Researcher: The target is a DUF465 domain-containing protein from Phreatobacter.

Target sequence: MAPSDVYHLAELDQMIERLRADLRDISERAASADGNASEERLADMLATQEARLQDLLAKREEILAKAEKGGRDAG

Starting minibinder: MSKKNNDDKIEEAQKKVRKYYERIKETGSTDDIKKIIALIEEVLGPEATPKLKRLAKKKNPPKVYAYAMKLLLQALN

Computed backbone of the complex, before any changes:
């Protein structure tokens, strides 16, 4: 694994953990919300943050697949 | 096989539930509420769905989505 990939994985993991914590907090607030505007706004916020988490997870998988494929191709 | 070893399935379910919610908003059709419930039952078991079914009867997609995500996130704990 190249050194720049190790740095990007560590940074991504920190961002992923922050998003997971945010998702837990938002999901609790959205499930408890009362009032149509509050319910919809919190649900939309939850969906936006989950989409961001999926993008980061896909990027992490891409970096790992690149490292594995490079090692397999070299061998 | 332990259901806790299915964290990947729970994370995939989070993605599917979001896509169902977004499709409901885009189309105005509430058909995908039933798909959210079916997915939660498949992943977390039928004991997880009674409150979701009550919310679905009220046709409140934001609350159905929010509660489904809460259940999935709690299962990852």
């Amino acid at each position: 694994m190249a050194p720049s990939d190790v740095y990007h994985l560590a940074e991504l993991d920190q961002m992923i953990e922050r998003l997971r914590a945010d998702l837990r907090d938002i999901s609790e607030r959205a499930a408890s919300a009362d009032g149509n505007a509050s319910e919809e706004r919190l649900a939309d916020m939850l969906a936006t943050q989950e989409a961001r988490l999926q993008d980061l997870l896909a990027k992490r998988e891409e970096i790992l697949a690149k490292a594995e494929k490079g090692g397999r191709d070299a061998g | 096989m332990s259901k806790k070893n299915n964290d990947d399935k729970i994370e995939e379910a989070q993605k599917k539930v979001r896509k169902y919610y977004e499709r409901i908003k885009e189309t105005g059709s509430t058909d995908d509420i039933k798909k959210i419930i079916a997915l939660i039952e498949e992943v977390l078991g039928p004991e997880a769905t009674p409150k979701l079914k009550r919310l679905a009867k009220k046709k409140n997609p934001p609350k159905v989505y929010a509660y489904a995500m809460k259940l999935l996130l709690q299962a990852l704990n």

Modeller: The target–binder complexes are modelled, so every structure and binding outcome here is a prediction rather than a measurement.

Researcher: The first mutant is Leu76Asp, in the binder's helix 4, where the leucine only grazes target Arg20. What happens?

Modeller: Binding is predicted to be about unchanged. Asp76 forms a salt bridge with Arg20, but that may only repay the cost of stripping water from the charges. The starting design remains the parent sequence.

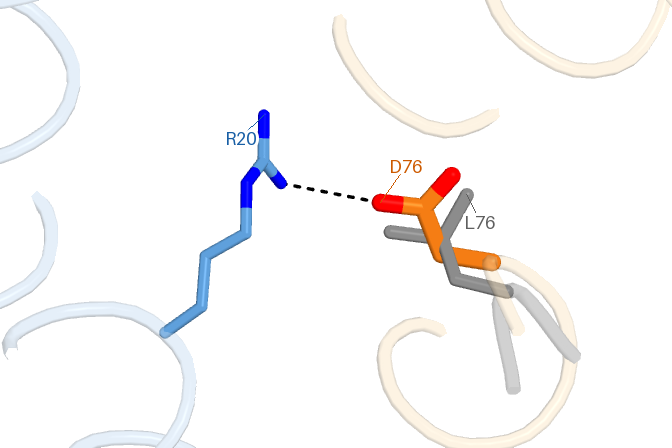
Leu76Asp beside target Arg20, with the old side chain gray, the new one orange and the target's residues blue. These views use one predicted model apiece and draw its polar contacts as dashes; the text counts only contacts that most of the models share.

Researcher: What about Lys58Ala, in helix 3? That lysine has no lasting contact with the target.

Modeller: It ranks level with the parent sequence and is not kept. Alanine makes no lasting contact either, which probably explains it.

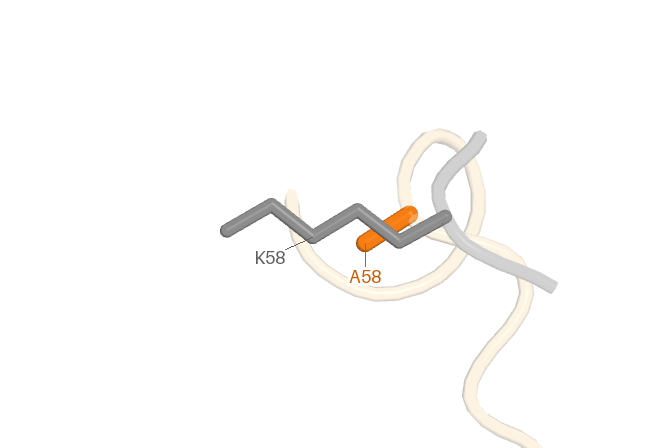
Lys58Ala, with no target residue near enough to draw.

Researcher: Lys15Arg changes a helix 1 residue that rests against target Gln54. How does it fare?

Modeller: The prediction hardly moves, and Lys15 stays. Arginine lies against the same glutamine, so either long, positive side chain seems to serve.

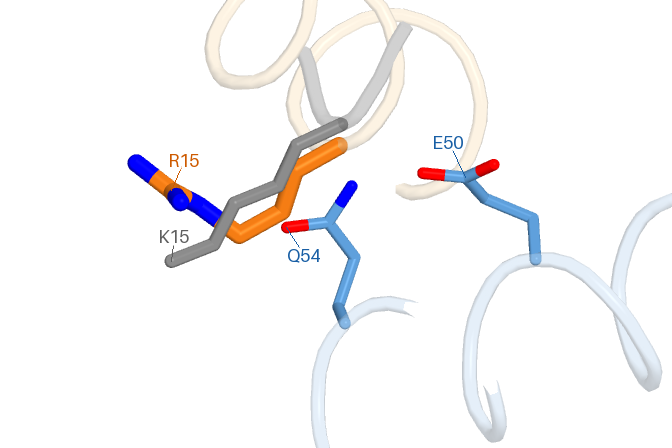
Lys15Arg with target Glu50 and Gln54.

Researcher: Also in helix 1, Glu11 forms a salt bridge with target Arg20. What does Glu11Asp do?

Modeller: It is predicted to strengthen binding, and this mutant becomes the parent sequence. Asp11 keeps the salt bridge, adds a backbone hydrogen bond to target Gln54 and meets target Leu57. Elsewhere, binder Lys15 gains a backbone hydrogen bond to target Glu50, and binder Leu76 settles against target Arg20. With the same charge on a side chain one carbon shorter, the helices can plausibly sit closer.

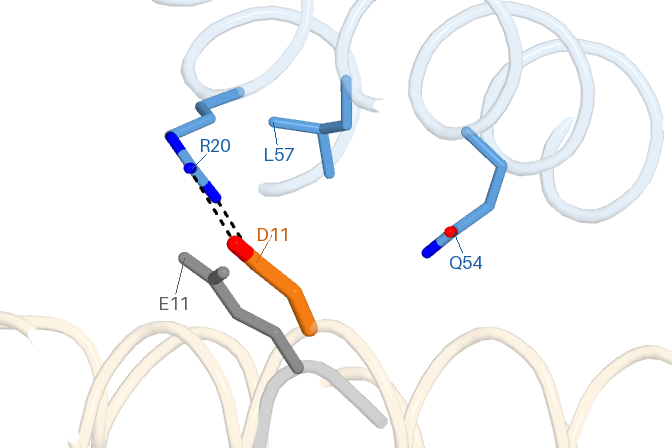
Glu11Asp with target Arg20, Gln54 and Leu57.

Researcher: Binder Pro62, in helix 4, lies against target Glu39 and Glu40. How does Pro62Ala compare?

Modeller: It is predicted to be harmless, but brings no gain and is not kept. Alanine touches both glutamates, although binder Lys15 loses its backbone hydrogen bond to target Glu50. The proline ring appears dispensable.

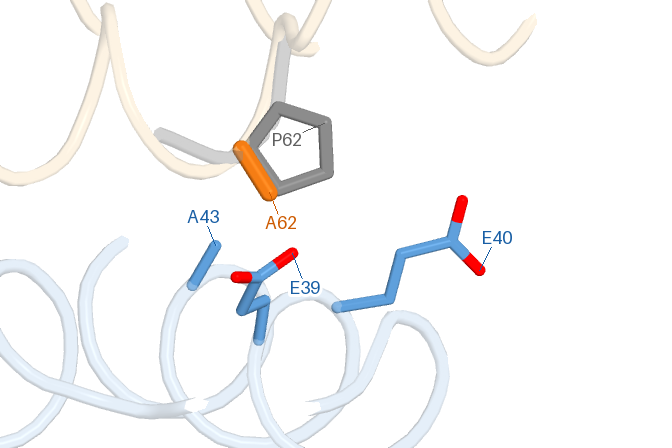
Pro62Ala with target Glu39, Glu40 and Ala43.

Researcher: And Asp11Pro, replacing the aspartate that contacts target Arg20, Gln54 and Leu57?

Modeller: That mutant ranks worse. Proline preserves the Gln54 and Leu57 contacts but cannot form the salt bridge with Arg20. This suggests the position needs a negative charge as well as compactness, so Asp11 stays.

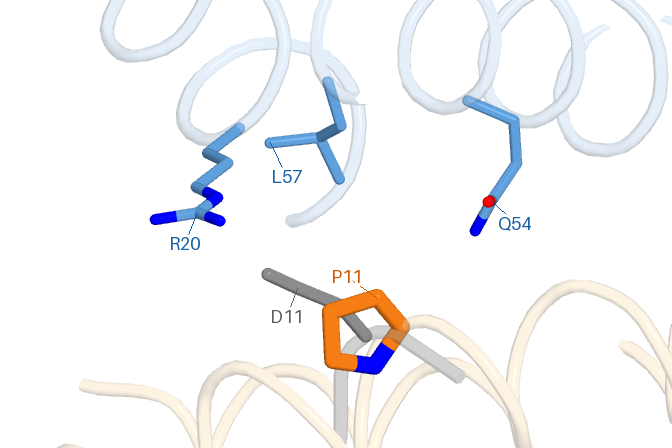
Asp11Pro with target Arg20, Gln54 and Leu57.

Researcher: Arg18, in the binder's helix 1, stretches across target Ala47, Glu50 and Ala51. What comes of Arg18Ile?

Modeller: It is predicted to weaken binding greatly. Isoleucine reaches only Glu50. Binder Asp11 loses target Gln54 and Leu57, and binder Lys15 loses its backbone hydrogen bond. A new hydrogen bond from binder Tyr65 to the backbone of target Ala47 does not compensate. A short, branched, uncharged side chain probably covers this patch poorly and unsettles helix 1.

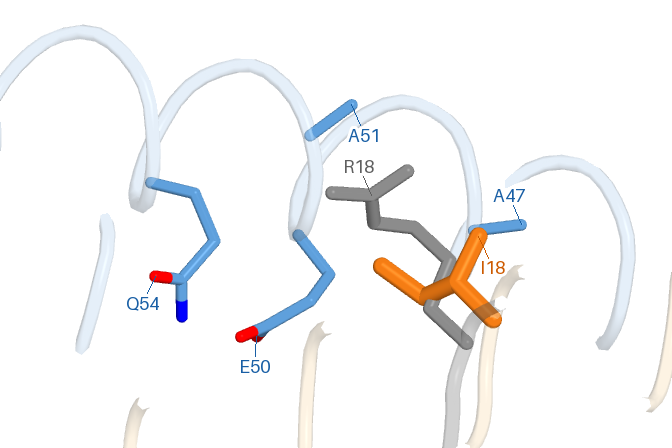
Arg18Ile with target Ala47, Glu50, Ala51 and Gln54.

Researcher: Suppose Pro62Arg and Lys70Asp come together in helix 4. The proline touches target Glu39 and Glu40, while the lysine lies against target Glu28 in a salt bridge.

Modeller: The pair comes out behind in the prediction and is dropped. Arg62 keeps the proline's contacts, reaches target Ala43 and forms a salt bridge with Glu39, but Asp70 only skims target Ser27 and Glu28. Turning the attraction to Glu28 into repulsion is a likely cause, though neither substitution is seen alone.

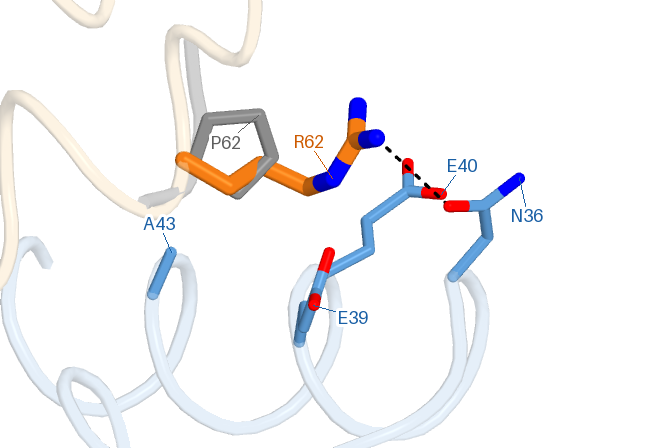
Pro62Arg with target Asn36, Glu39, Glu40 and Ala43.

Researcher: Another helix 4 mutant combines Pro62Asn and Tyr67His. The proline sits on those same glutamates, and the tyrosine just brushes target Ala31. What is the outcome?

Modeller: It comes out ahead in the prediction, and both substitutions join Asp11 in the parent sequence. Asn62 touches target Ala43 as well as Glu39 and Glu40, His67 rests against Ala31, and binder Tyr21 gains contact with target Ala47. Alanines leave a shallow surface, which these modest polar side chains may fit more snugly. The credit cannot be assigned to either one.

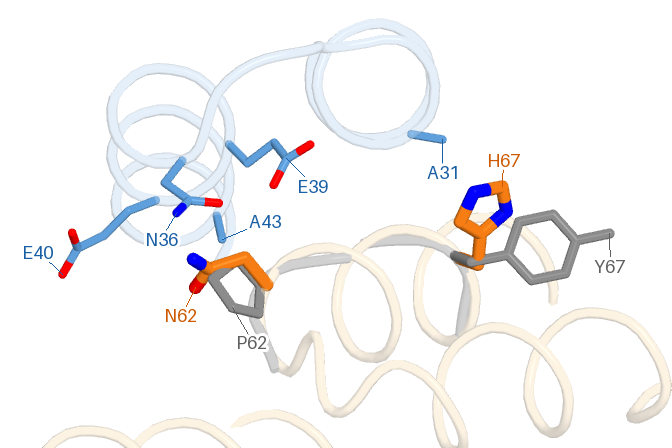
Pro62Asn and Tyr67His with target Ala31, Asn36, Glu39, Glu40 and Ala43.

Researcher: Lys34Asp reverses a charge in helix 2, at a position with no persistent target contact. Does it matter?

Modeller: By the model, the mutant is about as likely to bind as before, and it is not kept. Asp34 also stays clear of the target, presumably too far away for its charge to count.

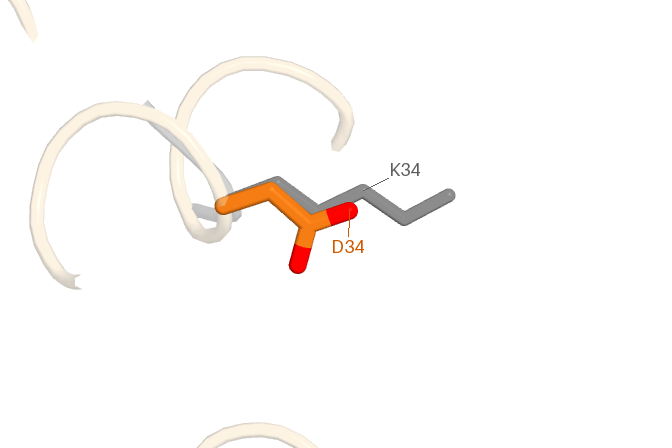
Lys34Asp, with no target residue close enough to show.

Researcher: Binder Leu73, in helix 4, nestles against target Leu23 and Arg24. What about Leu73Lys?

Modeller: It ranks far worse, so leucine stays. The model finds no reliable placement for this binder, leaving its contacts unknown. The likely problem is a positive charge pushed against nonpolar Leu23 and next to positive Arg24.

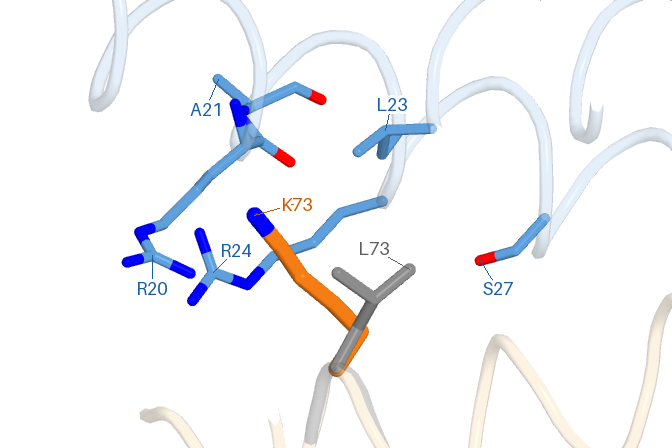
Leu73Lys, laid onto the parent sequence's pose, with target Arg20, Ala21, Leu23, Arg24 and Ser27.

Researcher: How does Lys59Gly do? This binder loop residue has no stable partner on the target.

Modeller: It is predicted to be neutral, and the parent sequence is unchanged. Glycine finds no partner either, and the loop seems to tolerate its flexibility.

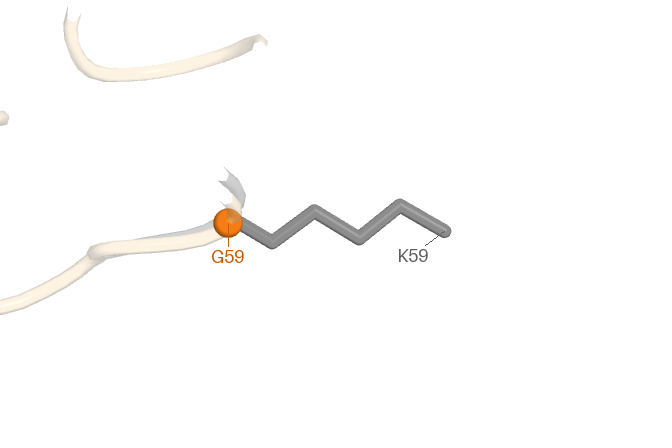
Lys59Gly, with no target residue within drawing range.

Researcher: Arg18Lys returns to the arginine lying over target Ala47, Glu50 and Ala51. What does the model say?

Modeller: This substitution is predicted to be harmful, so Arg18 stays. Lysine touches the same residues, so the contacts do not explain the drop. Arginine's broad, flat guanidinium group may cover the surface better than either lysine or isoleucine can.

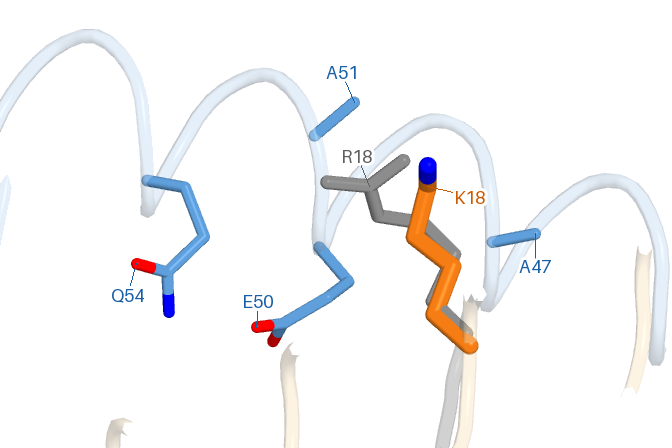
Arg18Lys with target Ala47, Glu50, Ala51 and Gln54.

Researcher: Gln14, in the binder's helix 1, makes only glancing contact with target Glu50 and Leu53. What follows from Gln14Leu?

Modeller: It comes out even in the prediction and is not carried forward. Leucine leans more fully on Glu50, but a nonpolar side chain probably gains little against a charged one.

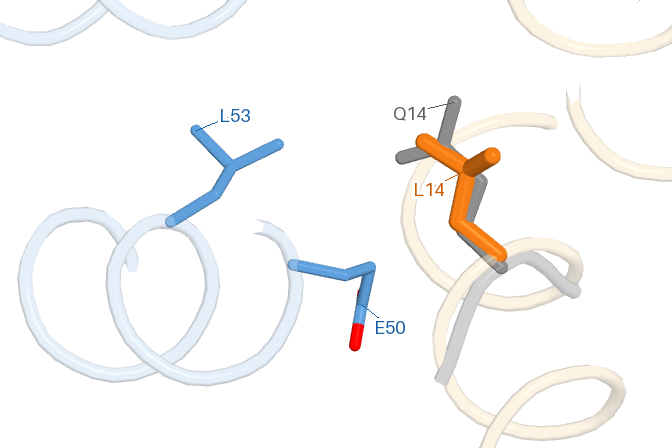
Gln14Leu with target Glu50 and Leu53.

Researcher: And Ala66Glu, in helix 4, where the alanine faces and touches target Ala30?

Modeller: The mutant is much less likely to bind, by the model. Glu66 keeps Ala30, extends to target Ala43 and Leu46, and hydrogen-bonds to the Ala43 backbone. However, binder Lys63 loses its hydrogen bond to the backbone of target Ala31, and binder Lys70 no longer lies snugly against target Glu28. A larger, charged group in this tight, nonpolar spot probably costs more than its added contacts return.

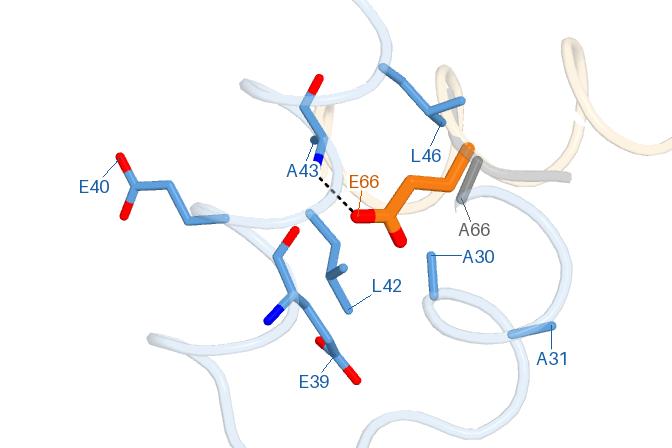
Ala66Glu with target Ala30, Ala31, Glu39, Glu40, Leu42, Ala43 and Leu46.

Researcher: Take Tyr65Val with Gln74Leu, both in helix 4. The tyrosine covers target Ala43, Leu46 and Ala47, and the glutamine scarcely reaches target Glu28.

Modeller: Together they are predicted to weaken binding, and neither is kept. Neither new residue holds a contact with the target, though binder Tyr21 now presses against target Asp44. Losing the aromatic ring over that nonpolar patch is the likelier cause, but the two effects cannot be separated.

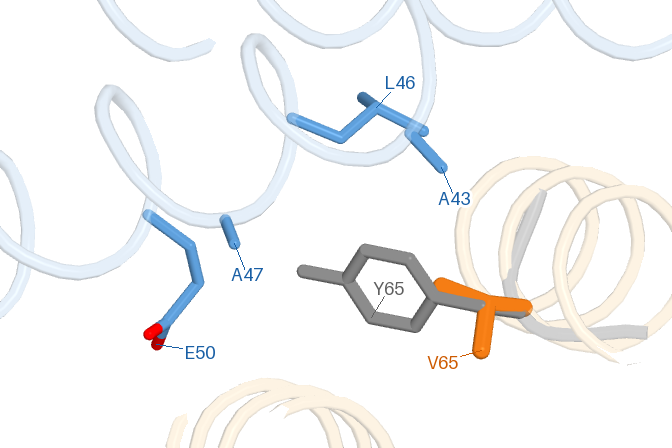
Tyr65Val with target Ala43, Leu46, Ala47 and Glu50.

Researcher: What about Gln14Lys, at the glutamine that lightly touches target Glu50 and Leu53?

Modeller: It falls far behind in the prediction. Lys14 forms a salt bridge with Glu50 but also brings its positive charge near target Arg20. Binder Asp11 loses target Gln54 and Leu57, and binder Lys15 loses its backbone hydrogen bond to Glu50. Since uncharged glutamine and leucine are both tolerated, repulsion from Arg20 plausibly shifts helix 1.

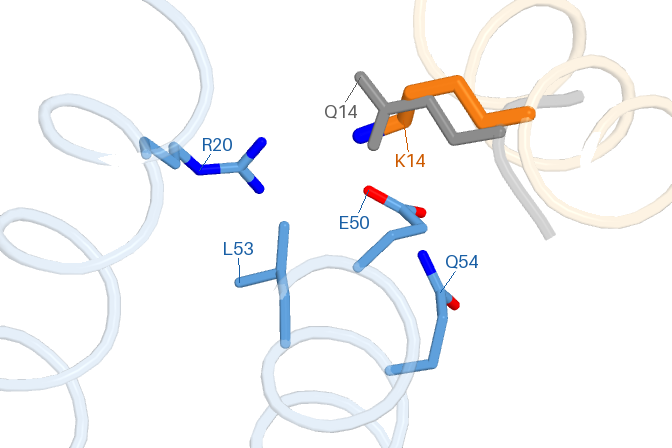
Gln14Lys with target Arg20, Glu50, Leu53 and Gln54.

Researcher: Which design is best overall?

Modeller: The one carrying Glu11Asp, Pro62Asn and Tyr67His. It ranks far better than the start, and its interface is predicted with confidence.

Final sequence: MSKKNNDDKIDEAQKKVRKYYERIKETGSTDDIKKIIALIEEVLGPEATPKLKRLAKKKNPNKVYAHAMKLLLQALN

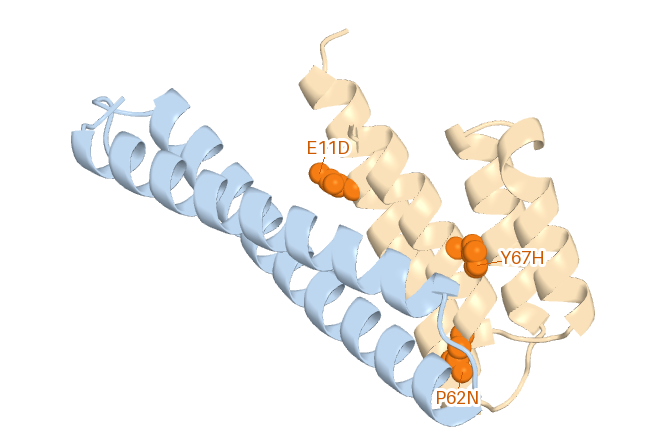
The whole final complex, with the target pale blue, the binder pale orange and the side chains that differ from the start as orange spheres.

Researcher: So what does this target want from a binder?

Modeller: The predictions favor an interface carried by binder helices 1 and 4. Helix 1 does best with a short acid at position 11 for target Arg20, an uncharged residue at 14, and arginine at 18 across target Ala47, Glu50 and Ala51. Lysine or arginine serves at 15.

On helix 4, they favor a small residue at 66 opposite target Ala30 and a hydrophobic one at 73 against target Leu23. Paired substitutions suggest, less firmly, an aromatic ring at 65, a positive charge at 70 for target Glu28, and asparagine at 62 together with histidine at 67.

They argue against removing the acid at binder position 11, replacing Arg18, putting a positive charge at 14 or 73 near the target's arginines, or crowding a charged side chain into 66. A new salt bridge or extra contact is no assurance of better predicted binding, especially when it disturbs the contacts around it.